Q: The target is an HTH hxlR-type domain-containing protein from Actinomycetes: MGGYSEESEHVKGVGHMTTLNRPGAPDEHACGIDTAMEVIGGKWKVLILWALHEHPSRRFGELRRLLPGVSEKVLASHLREMETDGIVRRVSYDEVPPRVEYSLTDDGTRLNDALGPLAAWGRGRAKR

The starting minibinder is: SKYEELYRRLLRQAKAAIAEGEEAVDEKMDSLLVALDKADSEQEEEVLFAVLSYINENYFDAQ

The predicted pose of the binder on its target:
């Protein structure tokens, strides 16, 4: 999926339209980047991926400590979404008090690895 | 109501966890998350998030 302005993308004569994902309209145009951004959109999900990649598993409080400024509602919501998307695994141990741990799935690890070249590009841009 | 009783009980537990320190806070956070998964009503969810918010404001933001 190349350039992506109003013309770039014509596949079988279909142009880019701003009506994608509207009620009643079929999804006419999706690309791998759009799909990836649906999964990782916003700054917090990428940081959660990083935090879970750096350690085999983490508890909710550990993640909160690593992510200054994130609210508990946003963190809980994002972890649930990432679990639903199949990139985070959640394990609840049956004990008293309960213990809950989060980790990356194989797919989550692959997603984090795919972000490596993007991170390198960003670091190079910020060197100044 | 039963939601007022639940809130007061969980808030006492949250305050005790904060006074004990990091491991107790982590245990309480985990137990609240499990309770959220099992919540049967919007009112129960509101109580659980109110207690989580209390811990966030009085422990994590207070650091």

A: Every structure and outcome here is a computed prediction, with nothing measured.

Q: Binder V34, on helix 2, rests against target P98. Is the V34E candidate expected to keep, gain or lose binding?

A: It is likely to lose binding, so the starting design remains the baseline. No reliable bound arrangement emerges, perhaps because a charged side chain is a poor partner for proline's nonpolar ring.

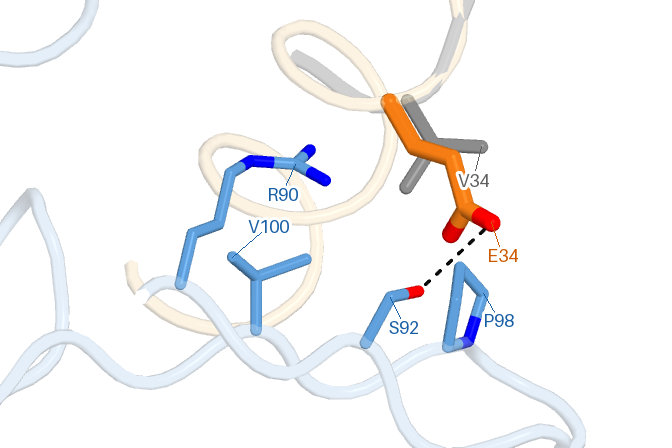
V34E near target R90, S92, P98 and V100, with the old side chain gray, the new one orange and target residues blue. Only one of the repeated predictions is pictured each time, with dashes for its possible hydrogen bonds; the description keeps to bonds found in a majority of the models.

Q: Binder L33, on helix 2, touches target F60, and binder D61, on helix 3, forms a salt bridge with target R64. Is L33E with D61E worth it?

A: Probably not; binding is predicted to fall, and the binder's placement becomes uncertain. Putting a charge against an aromatic ring seems harsher than lengthening an acid, but the two effects cannot be separated.

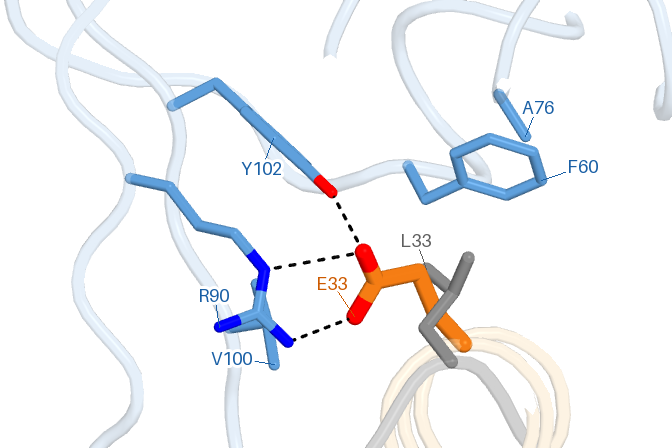
L33E near target F60, A76, R90, V100 and Y102.

Q: The binder's own F60, on helix 3, lies against target G61, R64 and R65. With F60I, does it hold on any differently?

A: Yes, it is predicted to hold on far better, and this becomes the baseline. Isoleucine keeps both arginine contacts and leaves G61. Binder M29 now meets that glycine, while binder F49 gains target E72 and A76. The smaller side chain may let both helices settle more snugly.

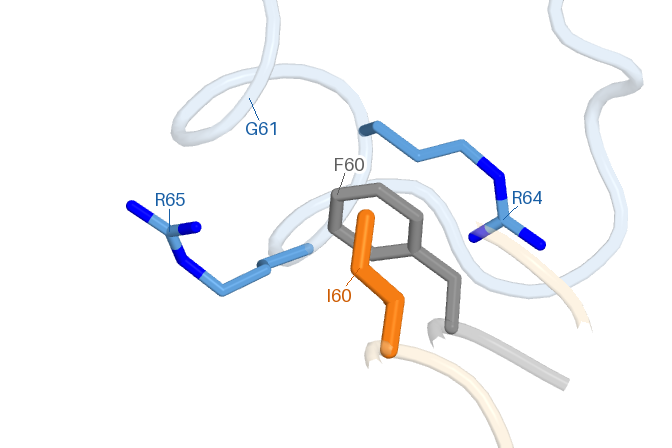
F60I beside target G61, R64 and R65.

Q: Binder L52, on helix 3, touches target E72. Is it true, as my colleague thinks, that L52Q binds more poorly than the baseline?

A: Yes, the prediction agrees. Glutamine still touches E72, but binder M29 loses target G61, and binder D26 sits near the like charge of target E62. A polar group here may disturb how the binder is seated.

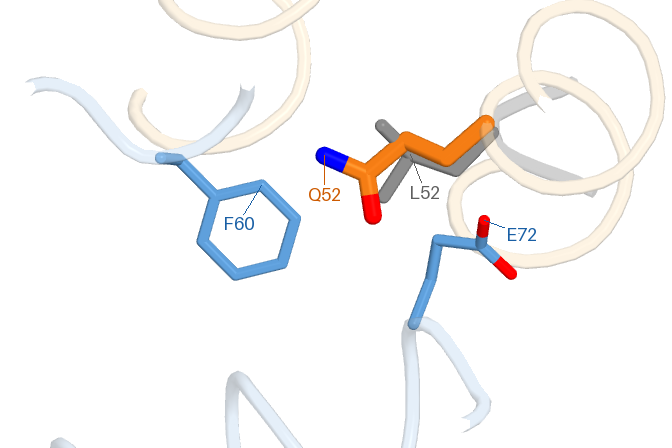
L52Q beside target F60 and E72.

Q: Binder F49, on helix 3, covers E72, K73 and A76 of a target helix. Should F49I keep, gain or lose binding?

A: It is likely to lose a great deal, and no dependable complex emerges. A short, branched side chain probably cannot cover this patch as a flat ring does.

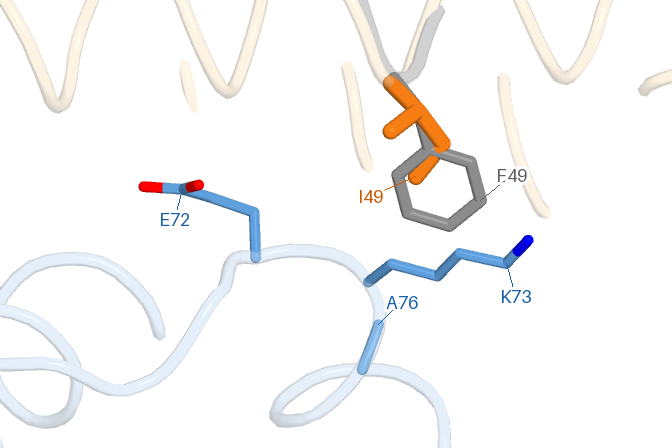
F49I beside target E72, K73 and A76.

Q: Binder D30, on helix 2, forms a salt bridge with target R59, touches target R99 and V100, and hydrogen-bonds to the V100 backbone. Is D30H worth making?

A: Probably not; predicted binding falls sharply, leaving the new contacts uncertain. Histidine is bulkier and lacks the negative charge, so it presumably cannot serve both the arginine and the backbone.

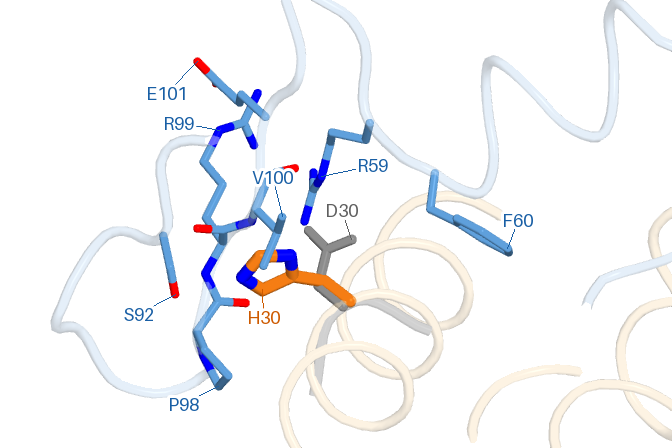
D30H laid onto the earlier design's pose, near target R59, R99 and V100.

Q: On helix 2, binder E23 and D37 form salt bridges with target R59 and R90, respectively. Does swapping in E23A and D37E alter the hold?

A: Yes, the modelled hold is far weaker, with no settled placement. Alanine removes one charge and glutamate pushes another farther out, so either or both could be responsible.

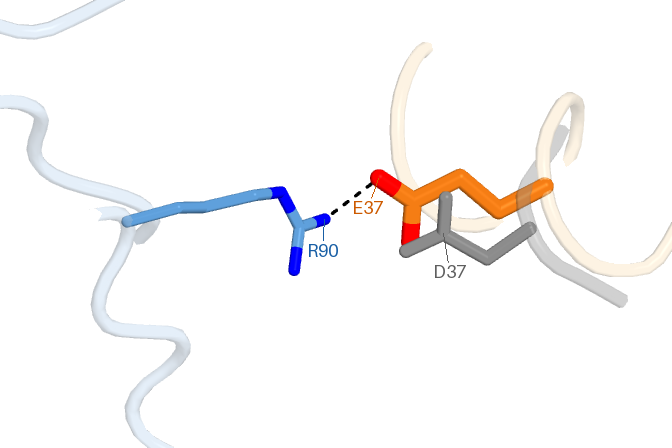
D37E beside target R90.

Q: Binder E27, on helix 2, touches P97 in a target loop, and binder V34 touches the adjacent P98. Is my colleague justified in expecting poorer binding from E27I with V34W?

A: Yes, predicted binding is far poorer, and the binder cannot be placed reliably. Tryptophan may crowd the loop, though neither change is tested alone.

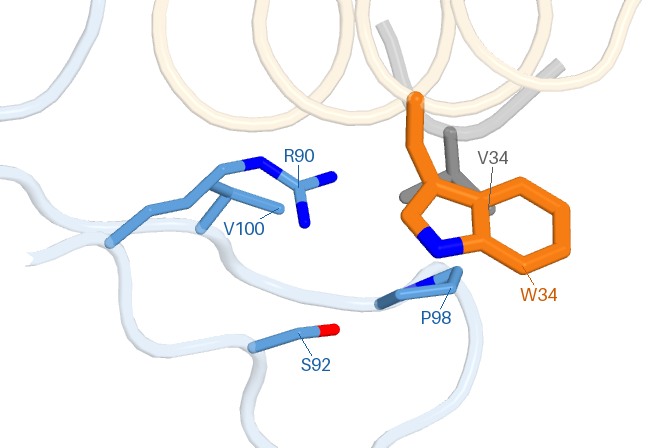
V34W near target R90, S92, P98 and V100.

Q: At that same contact with target P97, is E27N expected to keep, gain or lose binding?

A: A large gain is likely, and it joins F60I in the baseline. Asparagine still touches P97 and adds a hydrogen bond to target R59, while binder D37 gains a salt bridge to target R80. The shorter amide seems to have a suitable reach for both the proline and R59.

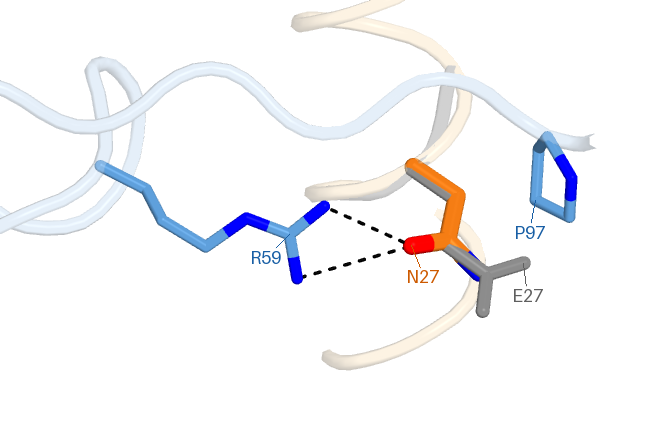
E27N beside target R59 and P97.

Q: I am thinking about F49Y, where the binder's ring meets target E72, K73 and A76. Worth it?

A: Not for binding; little difference is expected, so F49 stays. Tyrosine keeps K73 and A76 but loses E72, and binder D37 loses its bridge to target R80. Preserving the aromatic ring is probably what matters most.

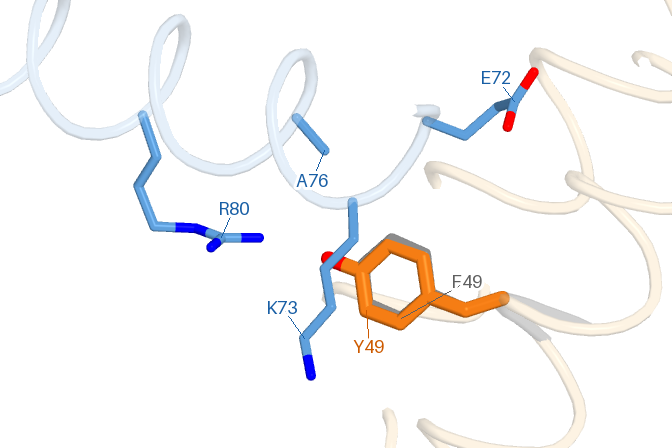
F49Y near target E72, K73, A76 and R80.

Q: On helix 2, binder M29 lies against target F60 and G61, while binder D30 engages target R59, R99 and V100. Does M29N with D30W hold on differently?

A: Yes, it is predicted to lose much of its hold, with no trustworthy arrangement. The pair removes a nonpolar side chain and replaces a small acid with a bulky ring. The result fits with D30H, but M29N may also contribute.

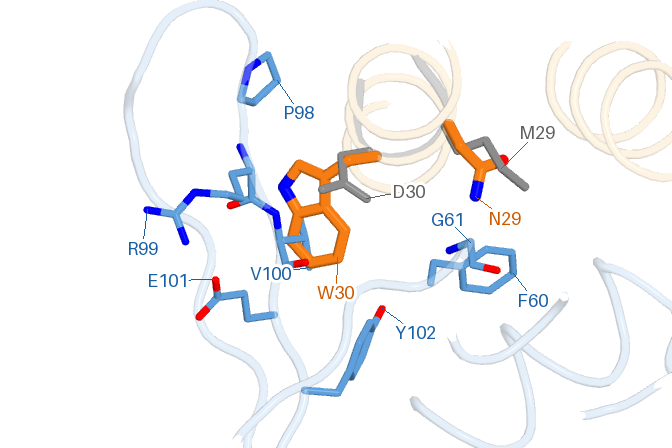
M29N and D30W laid onto the earlier design's pose, near target F60, G61, R99 and V100.

Q: Binder E46, on helix 3, forms a salt bridge with target K73. Does E46R bind more poorly, as my colleague suspects?

A: No, predicted binding is comparable, and E46 stays. Arginine makes no lasting contact with the target, which suggests that this bridge contributes little.

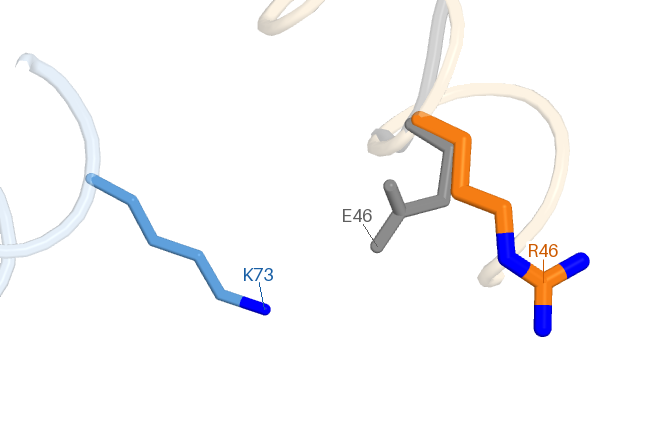
E46R near target K73.

Q: On helix 3, binder S53 hydrogen-bonds to target E72, while binder E57 has no consistent target partner. Should S53G with E57R keep, gain or lose binding?

A: It is likely to gain binding, and both changes enter the baseline. Glycine only grazes E72, and arginine finds no regular partner either. Binder N56 loses its hydrogen bond to target R64 and its close fit against E72. These contacts do not explain the gain, and neither change can be credited alone.

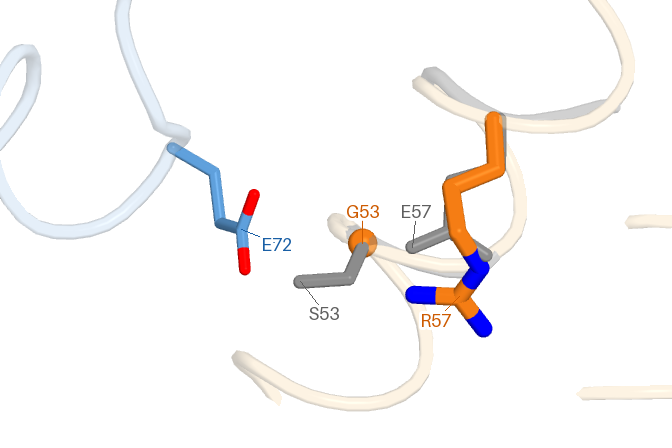
S53G and E57R, with target E72.

Q: Binder L52 sits against the acidic target E72. Is L52K worth it?

A: Probably not; a steep fall in binding is predicted. Lysine touches target F60 and E72 without forming a salt bridge. Binder L33 gains target V100, but binder M29 loses target G61, and binder N56 moves its hydrogen bond from target E72 to R64. Together with L52Q, this suggests the position favors a nonpolar side chain despite the nearby acid.

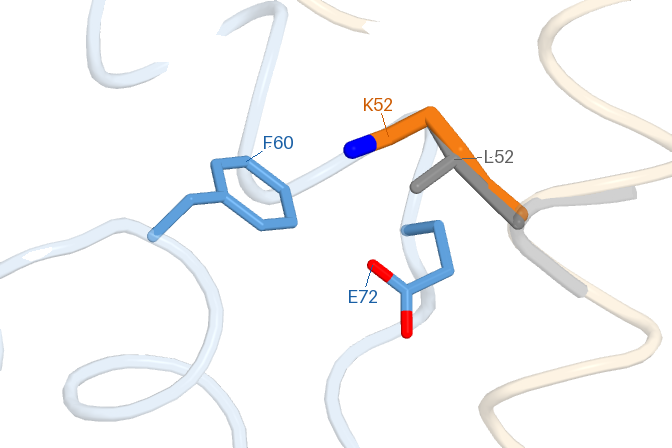
L52K beside target F60 and E72.

Q: If we swap in F49H over target E72, K73 and A76, does the binder hold on differently?

A: Yes, its predicted hold weakens. Histidine touches E72 and K73 and hydrogen-bonds to E72, but loses A76. Again binder M29 leaves target G61, and binder N56 switches its hydrogen bond to target R64. The new bond apparently cannot replace a larger, less polar ring.

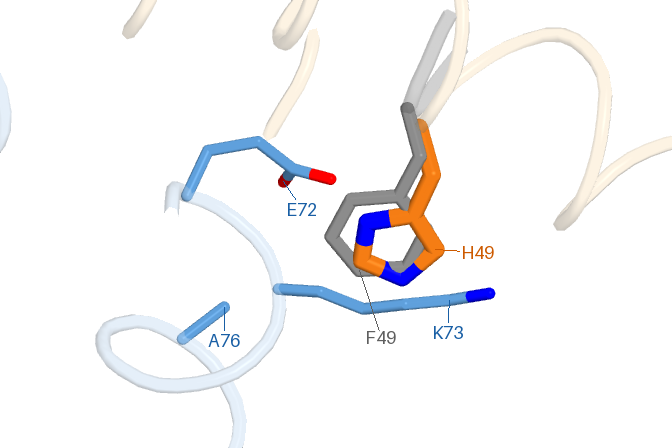
F49H beside target E72, K73 and A76.

Q: Binder N56, on helix 3, leans on target R64 and hydrogen-bonds to target E72. My colleague thinks N56H binds more poorly. Is that so?

A: Yes, far more poorly in the prediction. Histidine touches and hydrogen-bonds to both residues, yet binder D61 loses its salt bridge to R64. The ring may displace that arginine, though the contacts hardly explain so large a loss.

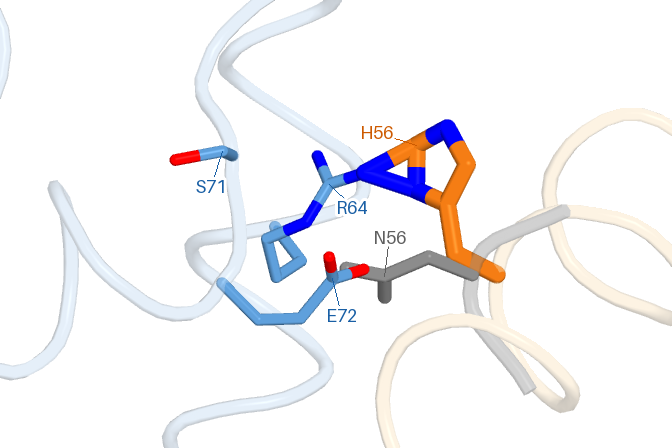
N56H near target R64, S71 and E72.

Q: Binder D26, on helix 2, touches target R59 and forms a salt bridge with target R65. Is D26N expected to keep, gain or lose binding?

A: It is likely to keep it, and D26 stays. Asparagine still touches R59, but the bridge goes, and binder E22 no longer nestles against R65. The charge at position 26 appears dispensable.

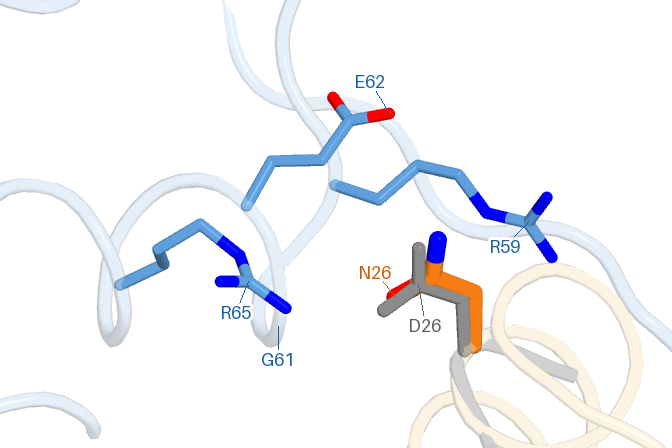
D26N near target R59, G61, E62 and R65.

Q: Binder S31, on helix 2, contacts target P98. Is S31Y worth making?

A: Not for binding; about the same is expected, so the baseline stands. Tyrosine touches the same proline and gains no other partner, so its extra bulk seems merely tolerated.

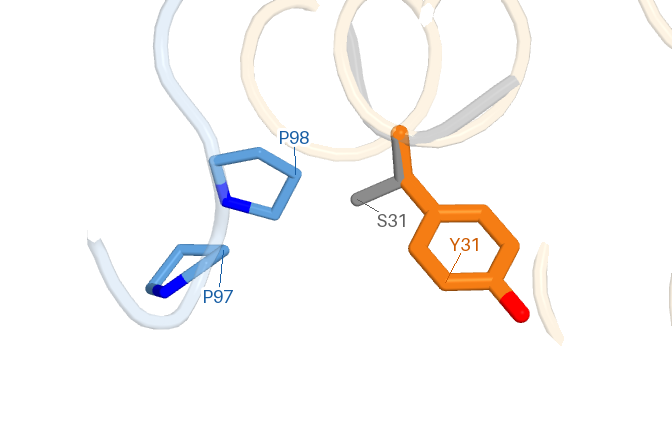
S31Y beside target P97 and P98.

Q: Which candidate is best overall?

A: The one carrying E27N, S53G, E57R and F60I. Its interface is modelled with confidence, and it is predicted to bind far better than the start.

Its sequence is: SKYEELYRRLLRQAKAAIAEGEEAVDNKMDSLLVALDKADSEQEEEVLFAVLGYINRNYIDAQ

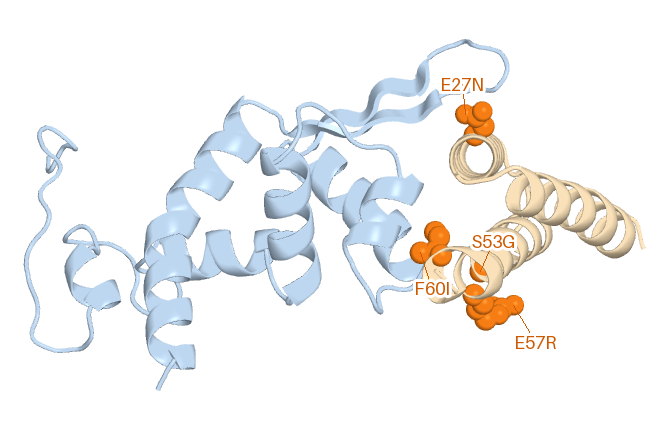
The whole final complex, with the target pale blue, the binder pale orange and side chains that differ from the start as orange spheres.

Q: What does this target want from a binder?

A: On binder helix 2, the predictions favor a small acid at 30, reaching target R59 and the V100 backbone, and a short amide at 27, beside target R59 and P97. They also support keeping nonpolar residues at 29, 33 and 34 against target F60 and P98, along with binder E23 and D37, although of these only position 34 is changed alone.

On helix 3, they favor phenylalanine or tyrosine at 49, leucine at 52, asparagine at 56, and isoleucine at 60 against target R64 and R65. Binder G53 and R57 are favored as a pair, while positions 26, 31 and 46 tolerate the changes tried.

The predictions argue against bulky rings at binder position 30, glutamate at 34, smaller side chains at 49, polar or charged ones at 52, and histidine at 56, even where the replacement offers a new hydrogen bond.